# Fitting a helical minibinder to a bacterial pleckstrin homology domain

A site rich in charged residues and loops poses a chemical problem. Its polar groups are already well served by water, so a binder that covers them must offer replacement partners while finding what nonpolar surface it can. The site studied here, on a bacterial pleckstrin homology domain-containing protein from Chloroflexota, mixed acidic and basic side chains with a loop bearing leucine and proline.

Target sequence: MVRHAPDLIFDKAGQLERVEAFCLPEETIRAVFNLKGGDADFIAILDKRVLFYGQVFTHSKKAMVTIPYRRIHALSSADESGLPLKRGPFASSKLTLHAGGDSFEFEFHGRERAAQAYRLIMEHWLEDLH

Starting binder, 91 residues: NKKEERRRDLDRRLKILFEDAGVTYDWFVEDLADAYAYYEIVKNEAKSKKEFKEGLAEVKRRVKRAIREFKRYLKSFNKKLKEILRERAAL

The two are predicted to dock like this:
Amino acid sequence: MVRHAPDLIFDKAGQLERVEAFCLPEETIRAVFNLKGGDADFIAILDKRVLFYGQVFTHSKKAMVTIPYRRIHALSSADESGLPLKRGPFASSKLTLHAGGDSFEFEFHGRERAAQAYRLIMEHWLEDLH
Amino acid sequence: NKKEERRRDLDRRLKILFEDAGVTYDWFVEDLADAYAYYEIVKNEAKSKKEFKEGLAEVKRRVKRAIREFKRYLKSFNKKLKEILRERAAL
């Protein structure tokens, strides 16, 4: 039976339901974010892994992709380049996850959600390294 | 029974569909508000005609993207709604 964290963050109930169906027993869902763009429609942050749903290759069907924390090599949060007048002192709305020989870009609905995702992934990634 | 369980499942899916519509509408409104906020920055802080024109182009791109994404969502919403209602009517 999948568990929800007490401070679960999610955007769309339909996406949360889909993530629940992919969880193993005793996994904890920390967040499910709808994505504005990039390589996936939504990304889920679990206690043991990151899941996302998207089309990873040009002609592939969309798939639920699993990335265990031990396979993550880098997580970057870069500001948008080329914008002539930038607003405020806040982080990018995009994250890039590097796992294996691949990189995955996720664009969130605002910089706050990207920052939340960054912190949650880092929290579990650093825990898993111990 | 099976028929009653299917009815409850369809009702649940319909509720979720409408809840997700509210979330998506709120993001569309937020995107438009953000585009206008950026226009104010461009208007008040651009230091050259070139910078001003580039800023306006970005405002336009943001609005066009927001409208395009919301239109695509509405098409998907209508398709899902029709499917759920058709299945519900068959019960």
């Amino acid at each position: 039976m999948v568990r929800h964290a007490p401070d679960l963050i999610f955007d769309k109930a339909g996406q949360l339901e889909r993530v629940e169906a992919f969880c193993l027993p005793e996994e904890t869902i920390r967040a499910v974010f709808n994505l504005k763009g990039g390589d996936a429609d939504f990304i889920a942050i679990l206690d043991k892994r990151v899941l996302f749903y998207g089309q990873v290759f040009t002609h592939s069907k969309k798939a639920m992709v699993t990335i265990p924390y031990r396979r993550i090599h880098a997580l970057s949060s870069a500001d948008e380049s080329g914008l002539p007048l930038k607003r405020g002192p806040f982080a990018s709305s995009k994250l890039t996850l590097h796992a294996g020989g691949d990189s995955f870009e996720f664009e969130f609905h605002g910089r706050e959600r990207a920052a939340q995702a960054y912190r949650l992934i880092m929290e579990h990634w650093l825990e898993d390294l111990h | 029974n099976k028929k009653e369980e299917r009815r409850r499942d369809l009702d649940r899916r319909l509720k979720i569909l409408f809840e997700d519509a509210g979330v998506t509408y709120d993001w569309f409104v937020e995107d438009l508000a953000d585009a206008y906020a950026y226009y104010e920055i461009v208007k008040n802080e651009a230091k050259s005609k070139k910078e001003f024109k580039e800023g306006l182009a970005e405002v336009k791109r943001r609005v066009k993207r927001a409208i395009r994404e919301f239109k695509r969502y509405l098409k998907s919403f209508n398709k899902k709604l029709k499917e759920i209602l058709r299945e519900r009517a068959a019960l």

All structures and binding outcomes described here came from computational prediction, not from measurement.

On the binder's first helix, R12 paired with target E17, I16 rested against target A13, and D20, T24 and W27 gathered around target K12. Farther along, binder D31 paired with target K36, and binder Y38, I41, V42 and E45 met target L85. On the second helix, E51, E54 and E58 lined target loop residues L83 to L85, while R65 reached target K36 and E107.

## Round 1: D20Q

With D20Q, in the first helix, the modelled interface deteriorated sharply. The aspartate had lain against target K12 and hydrogen-bonded to the backbone of target A13 and G14, whereas the variant could not be placed reliably. A short carboxylate suits the exposed backbone NH groups at the start of a helix, and the longer, neutral glutamine probably could not take over that role. The starting design remained the running best.

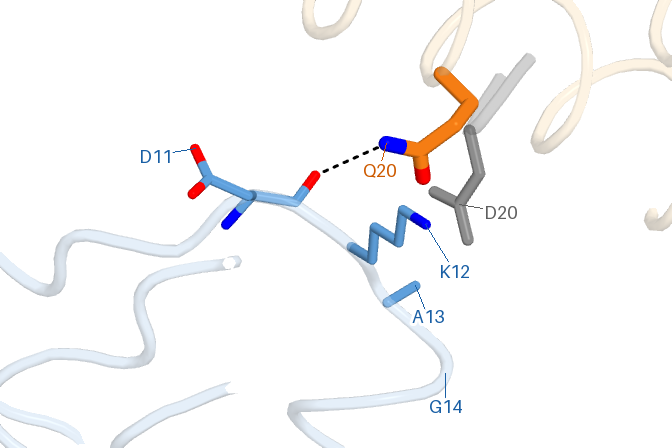
D20Q beside target D11, K12, A13 and G14, with the old side chain gray, the new one orange and target residues blue. The close-ups each come from a single predicted structure, whose polar contacts are dashed; the text follows the consensus of the predictions, so the two can differ.

## Round 2: A33G

A33G left predicted binding about the same and was not kept. Neither residue at this first-helix position held a contact with the target. Elsewhere, binder Y38 lost its packing against target L85 and binder R65 moved away from the like charge of target K36, with no evident net effect.

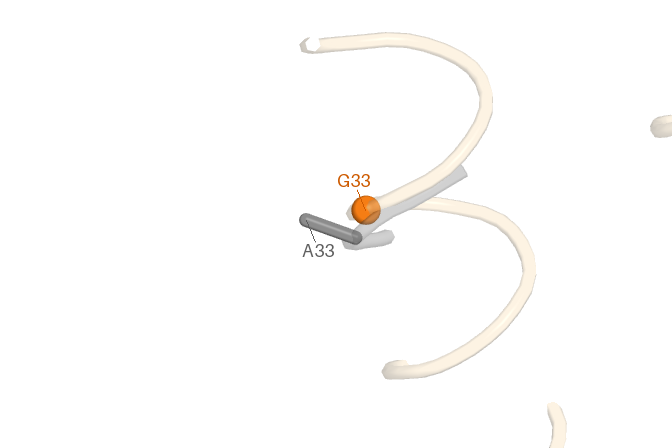
A33G, with no target residue near enough to draw.

## Round 3: Y38I

The first-helix change Y38I was computed to be neutral. Tyrosine had leaned on target L85 and hydrogen-bonded to its backbone, while isoleucine made no lasting contact. Those interactions therefore seemed dispensable, although Y38 stayed.

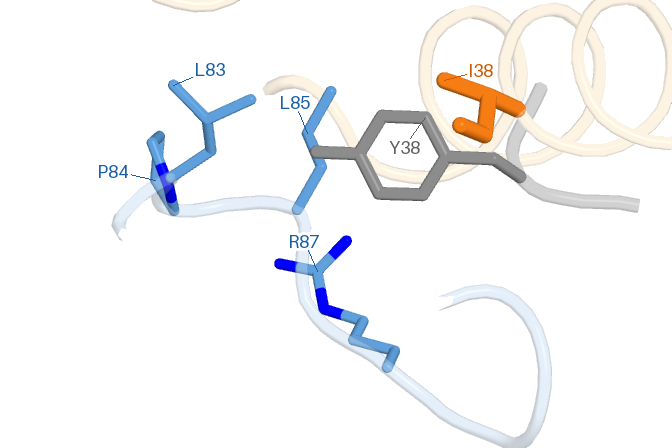
Y38I with target L83, P84, L85 and R87.

## Round 4: E69I

E69I, in the second helix, was predicted to strengthen binding and gave a new running best. Both side chains only grazed target K36, and binder V42 and E58 lost contact with target L85 and L83, respectively. The contacts did not explain the gain.

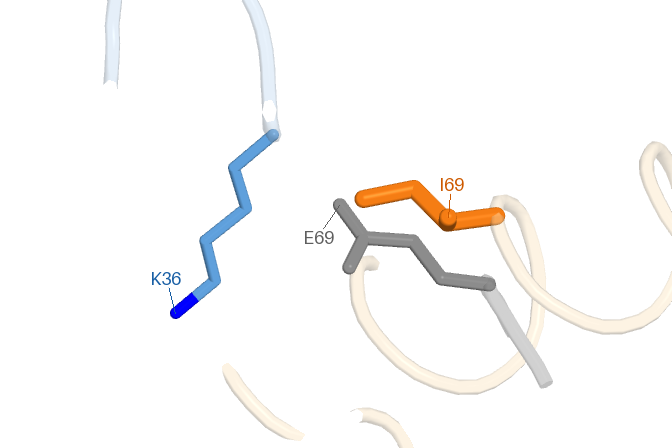
E69I with target K36.

## Round 5: R62E

Reversing a second-helix charge with R62E made little difference to predicted binding. Arginine had skimmed target K86, R87 and F90. Glutamate settled against F90, as did binder Y38, and binder E58 regained target L83. An acid near a basic loop might have looked attractive, but it brought no clear advantage and was dropped.

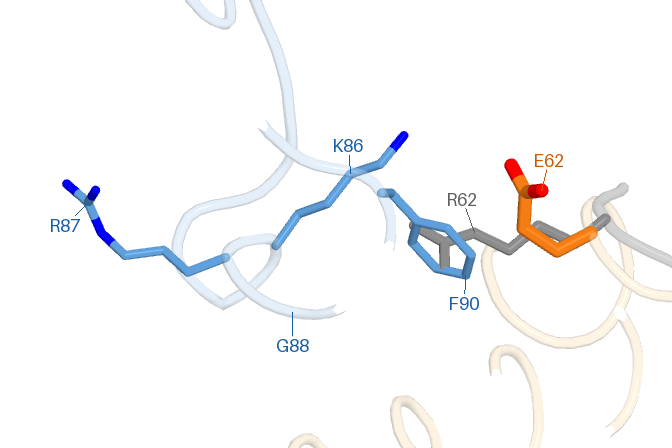
R62E with target K86, R87, G88 and F90.

## Round 6: V29I

The V29I variant was expected to bind about as well as the running best and was set aside. Neither side chain engaged the target from this first-helix position. Binder V42 and E58 recovered their contacts with target L85 and L83, which suggested that these mattered little.

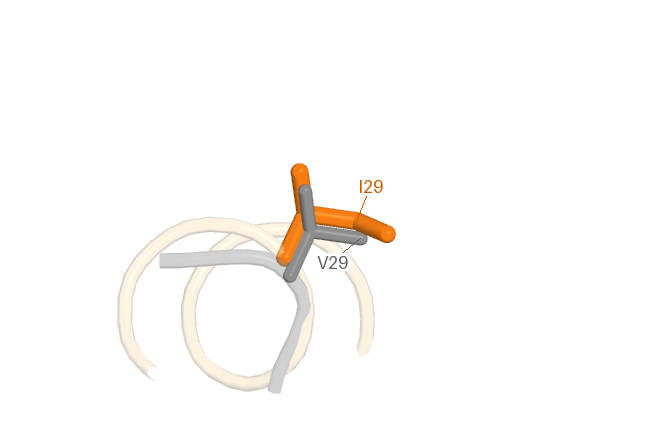
V29I, with no target residue within drawing range.

## Round 7: I69Y

I69Y was computed to be unfavorable. Where isoleucine had only brushed target K36, tyrosine formed a hydrogen bond to N34 in a target strand, and binder E58 again met target L83. Accommodating the large ring or stripping water from its hydroxyl may have cost more than the bond returned. I69 was retained.

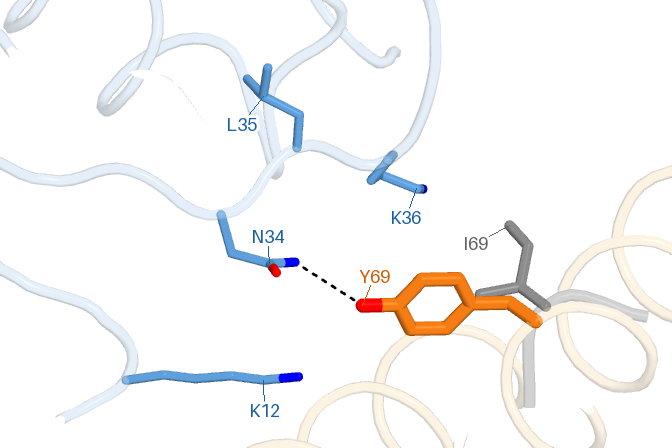
I69Y with target K12, N34, L35 and K36.

## Round 8: D20M

D20M was predicted to weaken binding greatly, so D20 stayed. No dependable binding arrangement emerged for the variant. Methionine lacks the side-chain oxygens with which aspartate had bonded to the backbone of target A13 and G14. Since polar glutamine had fared badly too, the position appeared to depend on aspartate's charge, its short reach, or both.

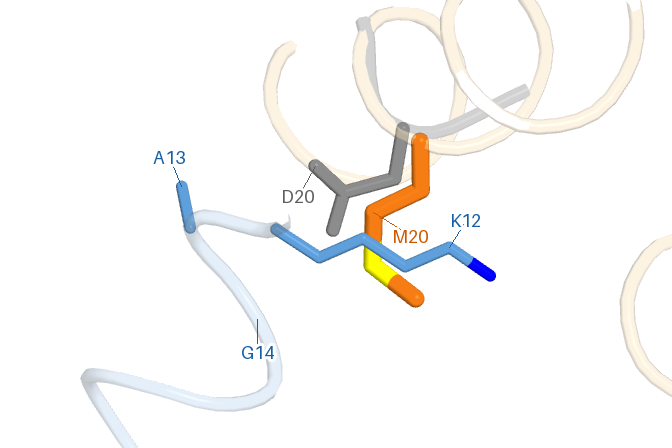
D20M laid onto the earlier design's pose, with target K12, A13 and G14.

## Round 9: K80R

The modelled interface was essentially unchanged by K80R. The swap preserved a positive charge at a second-helix position where neither residue had a steady target partner, and it was not carried forward.

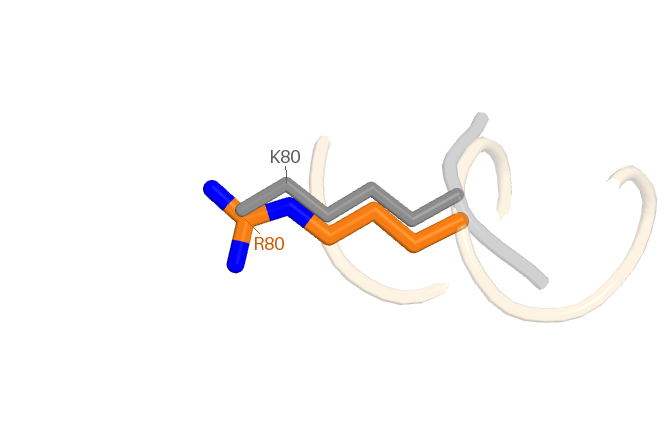
K80R, with no target residue close enough to show.

## Round 10: R65S

R65S gave what was expected to be a weaker binder and was rejected. From the second helix, arginine had formed a salt bridge with target E107 and a hydrogen bond to the backbone of target K36. Serine reached neither. These interactions apparently outweighed any repulsion between the arginine and the nearby charge of K36.

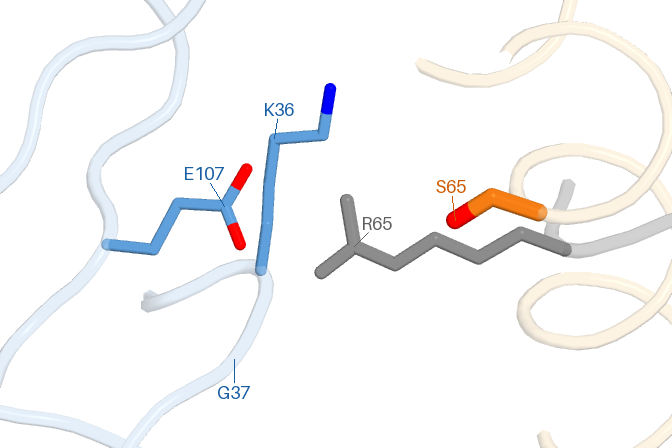
R65S with target K36, G37 and E107.

## Round 11: T24S

The modelled interface improved with T24S, which joined I69 in the running best. Serine kept threonine's hydrogen bond to target K12, while binder V23 gained packing against that lysine and binder I69 against target K36. Removing a methyl group may have let the first helix sit more snugly without giving up the hydroxyl.

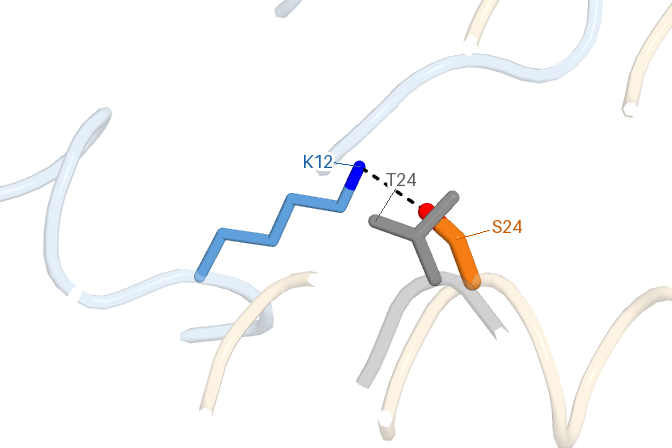
T24S with target K12.

## Round 12: D34E

D34E had no appreciable effect on predicted binding and was not kept. In the running best, this first-helix aspartate rested against target F90. The longer glutamate lost that contact, which seemed to have contributed little.

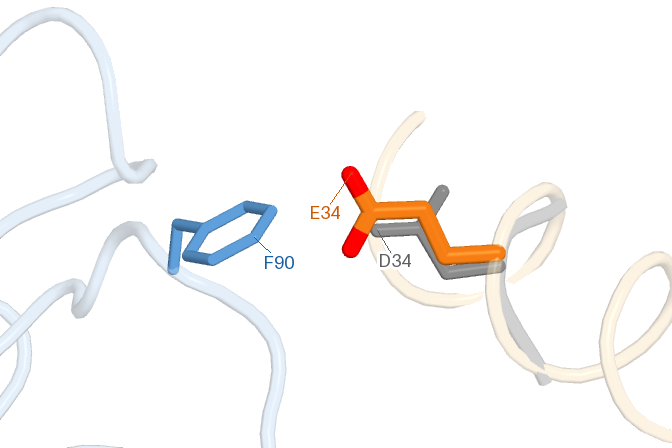
D34E with target F90.

## Round 13: Y73D

Y73D, in the second helix, was computed to be roughly neutral. A glancing contact with target K12 became a salt bridge. Exposed ion pairs often gain little over the same charges surrounded by water, which may have been the case here. Y73 remained.

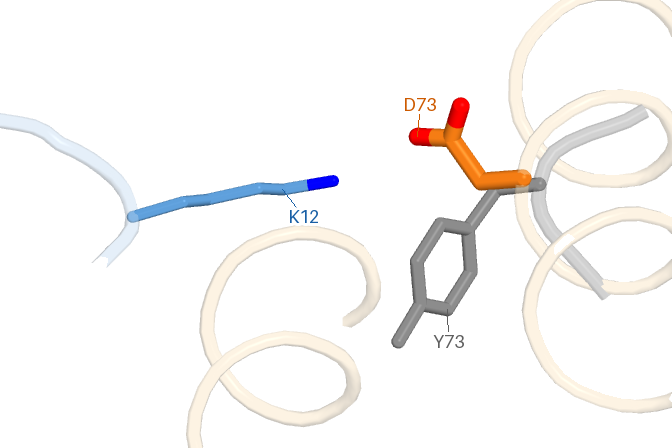
Y73D with target K12.

## Round 14: A46V

Predicted binding held steady with A46V, in the loop between the binder's helices. Alanine's faint contact with target L85 disappeared, as did the contact of binder D34 with target F90. The added nonpolar bulk found no partner, and the change was discarded.

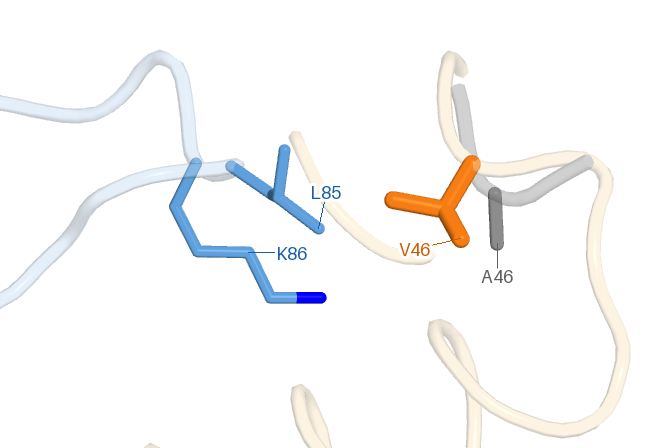
A46V with target L85 and K86.

## Round 15: W27F

W27F was computed to be favorable and entered the running best. Like tryptophan, phenylalanine lay against target D11, N34 and H109, so the new contacts arose elsewhere. Binder V23 met target D11, binder E30 formed a salt bridge with target R113, and binder E58 met target P84. The smaller ring plausibly covered the same patch while allowing the first helix to seat better.

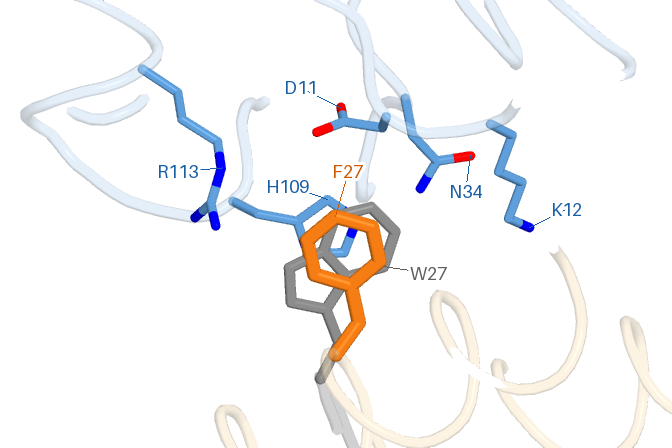
W27F with target D11, K12, N34, H109 and R113.

## Round 16: F27L

With F27L the modelled interface deteriorated, and F27 was retained. Leucine still touched target N34 and H109 but lost target D11, and binder E58 parted from target P84. Taken with round 15, this suggested a best fit in size and shape, with tryptophan somewhat bulky and leucine lacking the reach and flat face of phenylalanine.

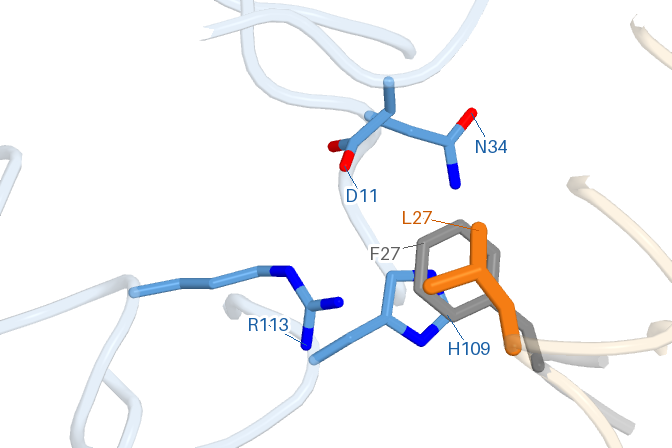
F27L with target D11, N34, H109 and R113.

## Round 17: E54D

E54D neither strengthened nor weakened predicted binding noticeably. The second-helix glutamate had been at the edge of contact with target P84, and the shorter aspartate did not hold on to it. Binder E58 also lost P84, so that loss alone probably did not account for round 16. E54 stayed.

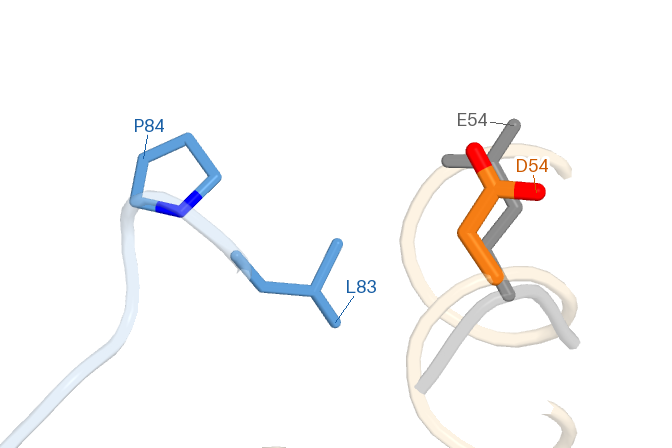
E54D with target L83 and P84.

## Round 18: K43M

The K43M variant was expected to be about as strong a binder as the running best and was not adopted. Neither residue at this first-helix position kept contact with the target. A salt bridge appeared between binder E45 and target R87, without evident benefit.

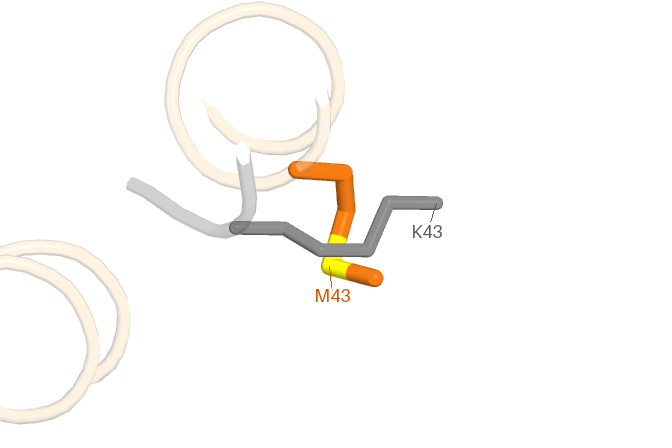
K43M, with no target residue near enough to appear.

## Round 19: E51D

E51D left predicted binding much as it was. Glutamate had rested against target L85 from the second helix, whereas aspartate only grazed target L83. Once again this target loop tolerated a lost contact, and the running best stood.

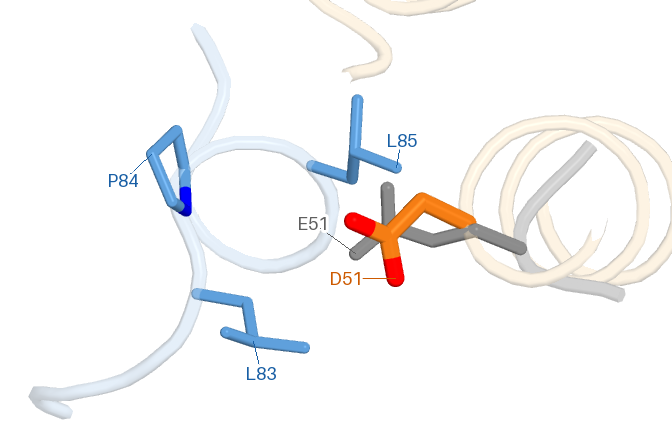
E51D with target L83, P84 and L85.

## The final design and what the target wants

The overall best design came from round 15 and carried T24S, W27F and E69I. It was predicted to bind far better than the starting design, and its interface was modelled with confidence.

Final sequence: NKKEERRRDLDRRLKILFEDAGVSYDFFVEDLADAYAYYEIVKNEAKSKKEFKEGLAEVKRRVKRAIRIFKRYLKSFNKKLKEILRERAAL

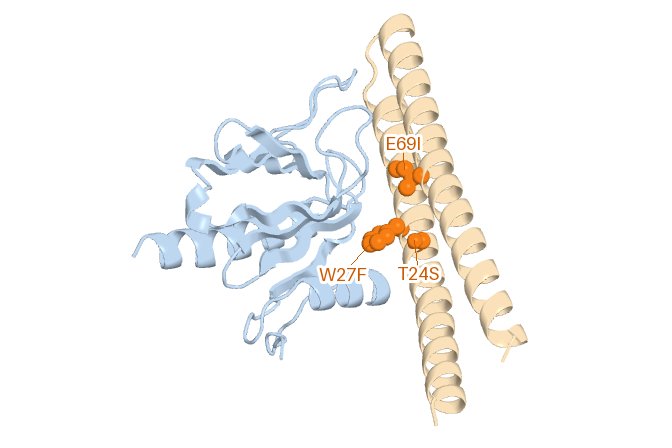
The whole final complex, with the target pale blue, the binder pale orange and side chains that differ from the start as orange spheres.

Above all, the predictions favored aspartate at binder position 20, bonded to the backbone of target A13 and G14. They also favored a small hydroxyl side chain at 24 for target K12, phenylalanine at 27 against target D11, N34 and H109, and a long, positive arginine at 65 for target E107. At 69, beside target K36, nonpolar isoleucine was preferred to glutamate or tyrosine, for uncertain reasons. Salt bridges from binder R12, E30 and D31 to target E17, R113 and K36, respectively, flanked this core but were never tested directly.

The predictions argued against glutamine or methionine at binder position 20, a short side chain at 65, and tryptophan or leucine at 27. Changes facing target residues L83 to F90 made little difference, and an extra hydrogen bond or salt bridge was no guarantee of improvement. What they favored was keeping the polar anchors and adjusting side-chain size and shape around them.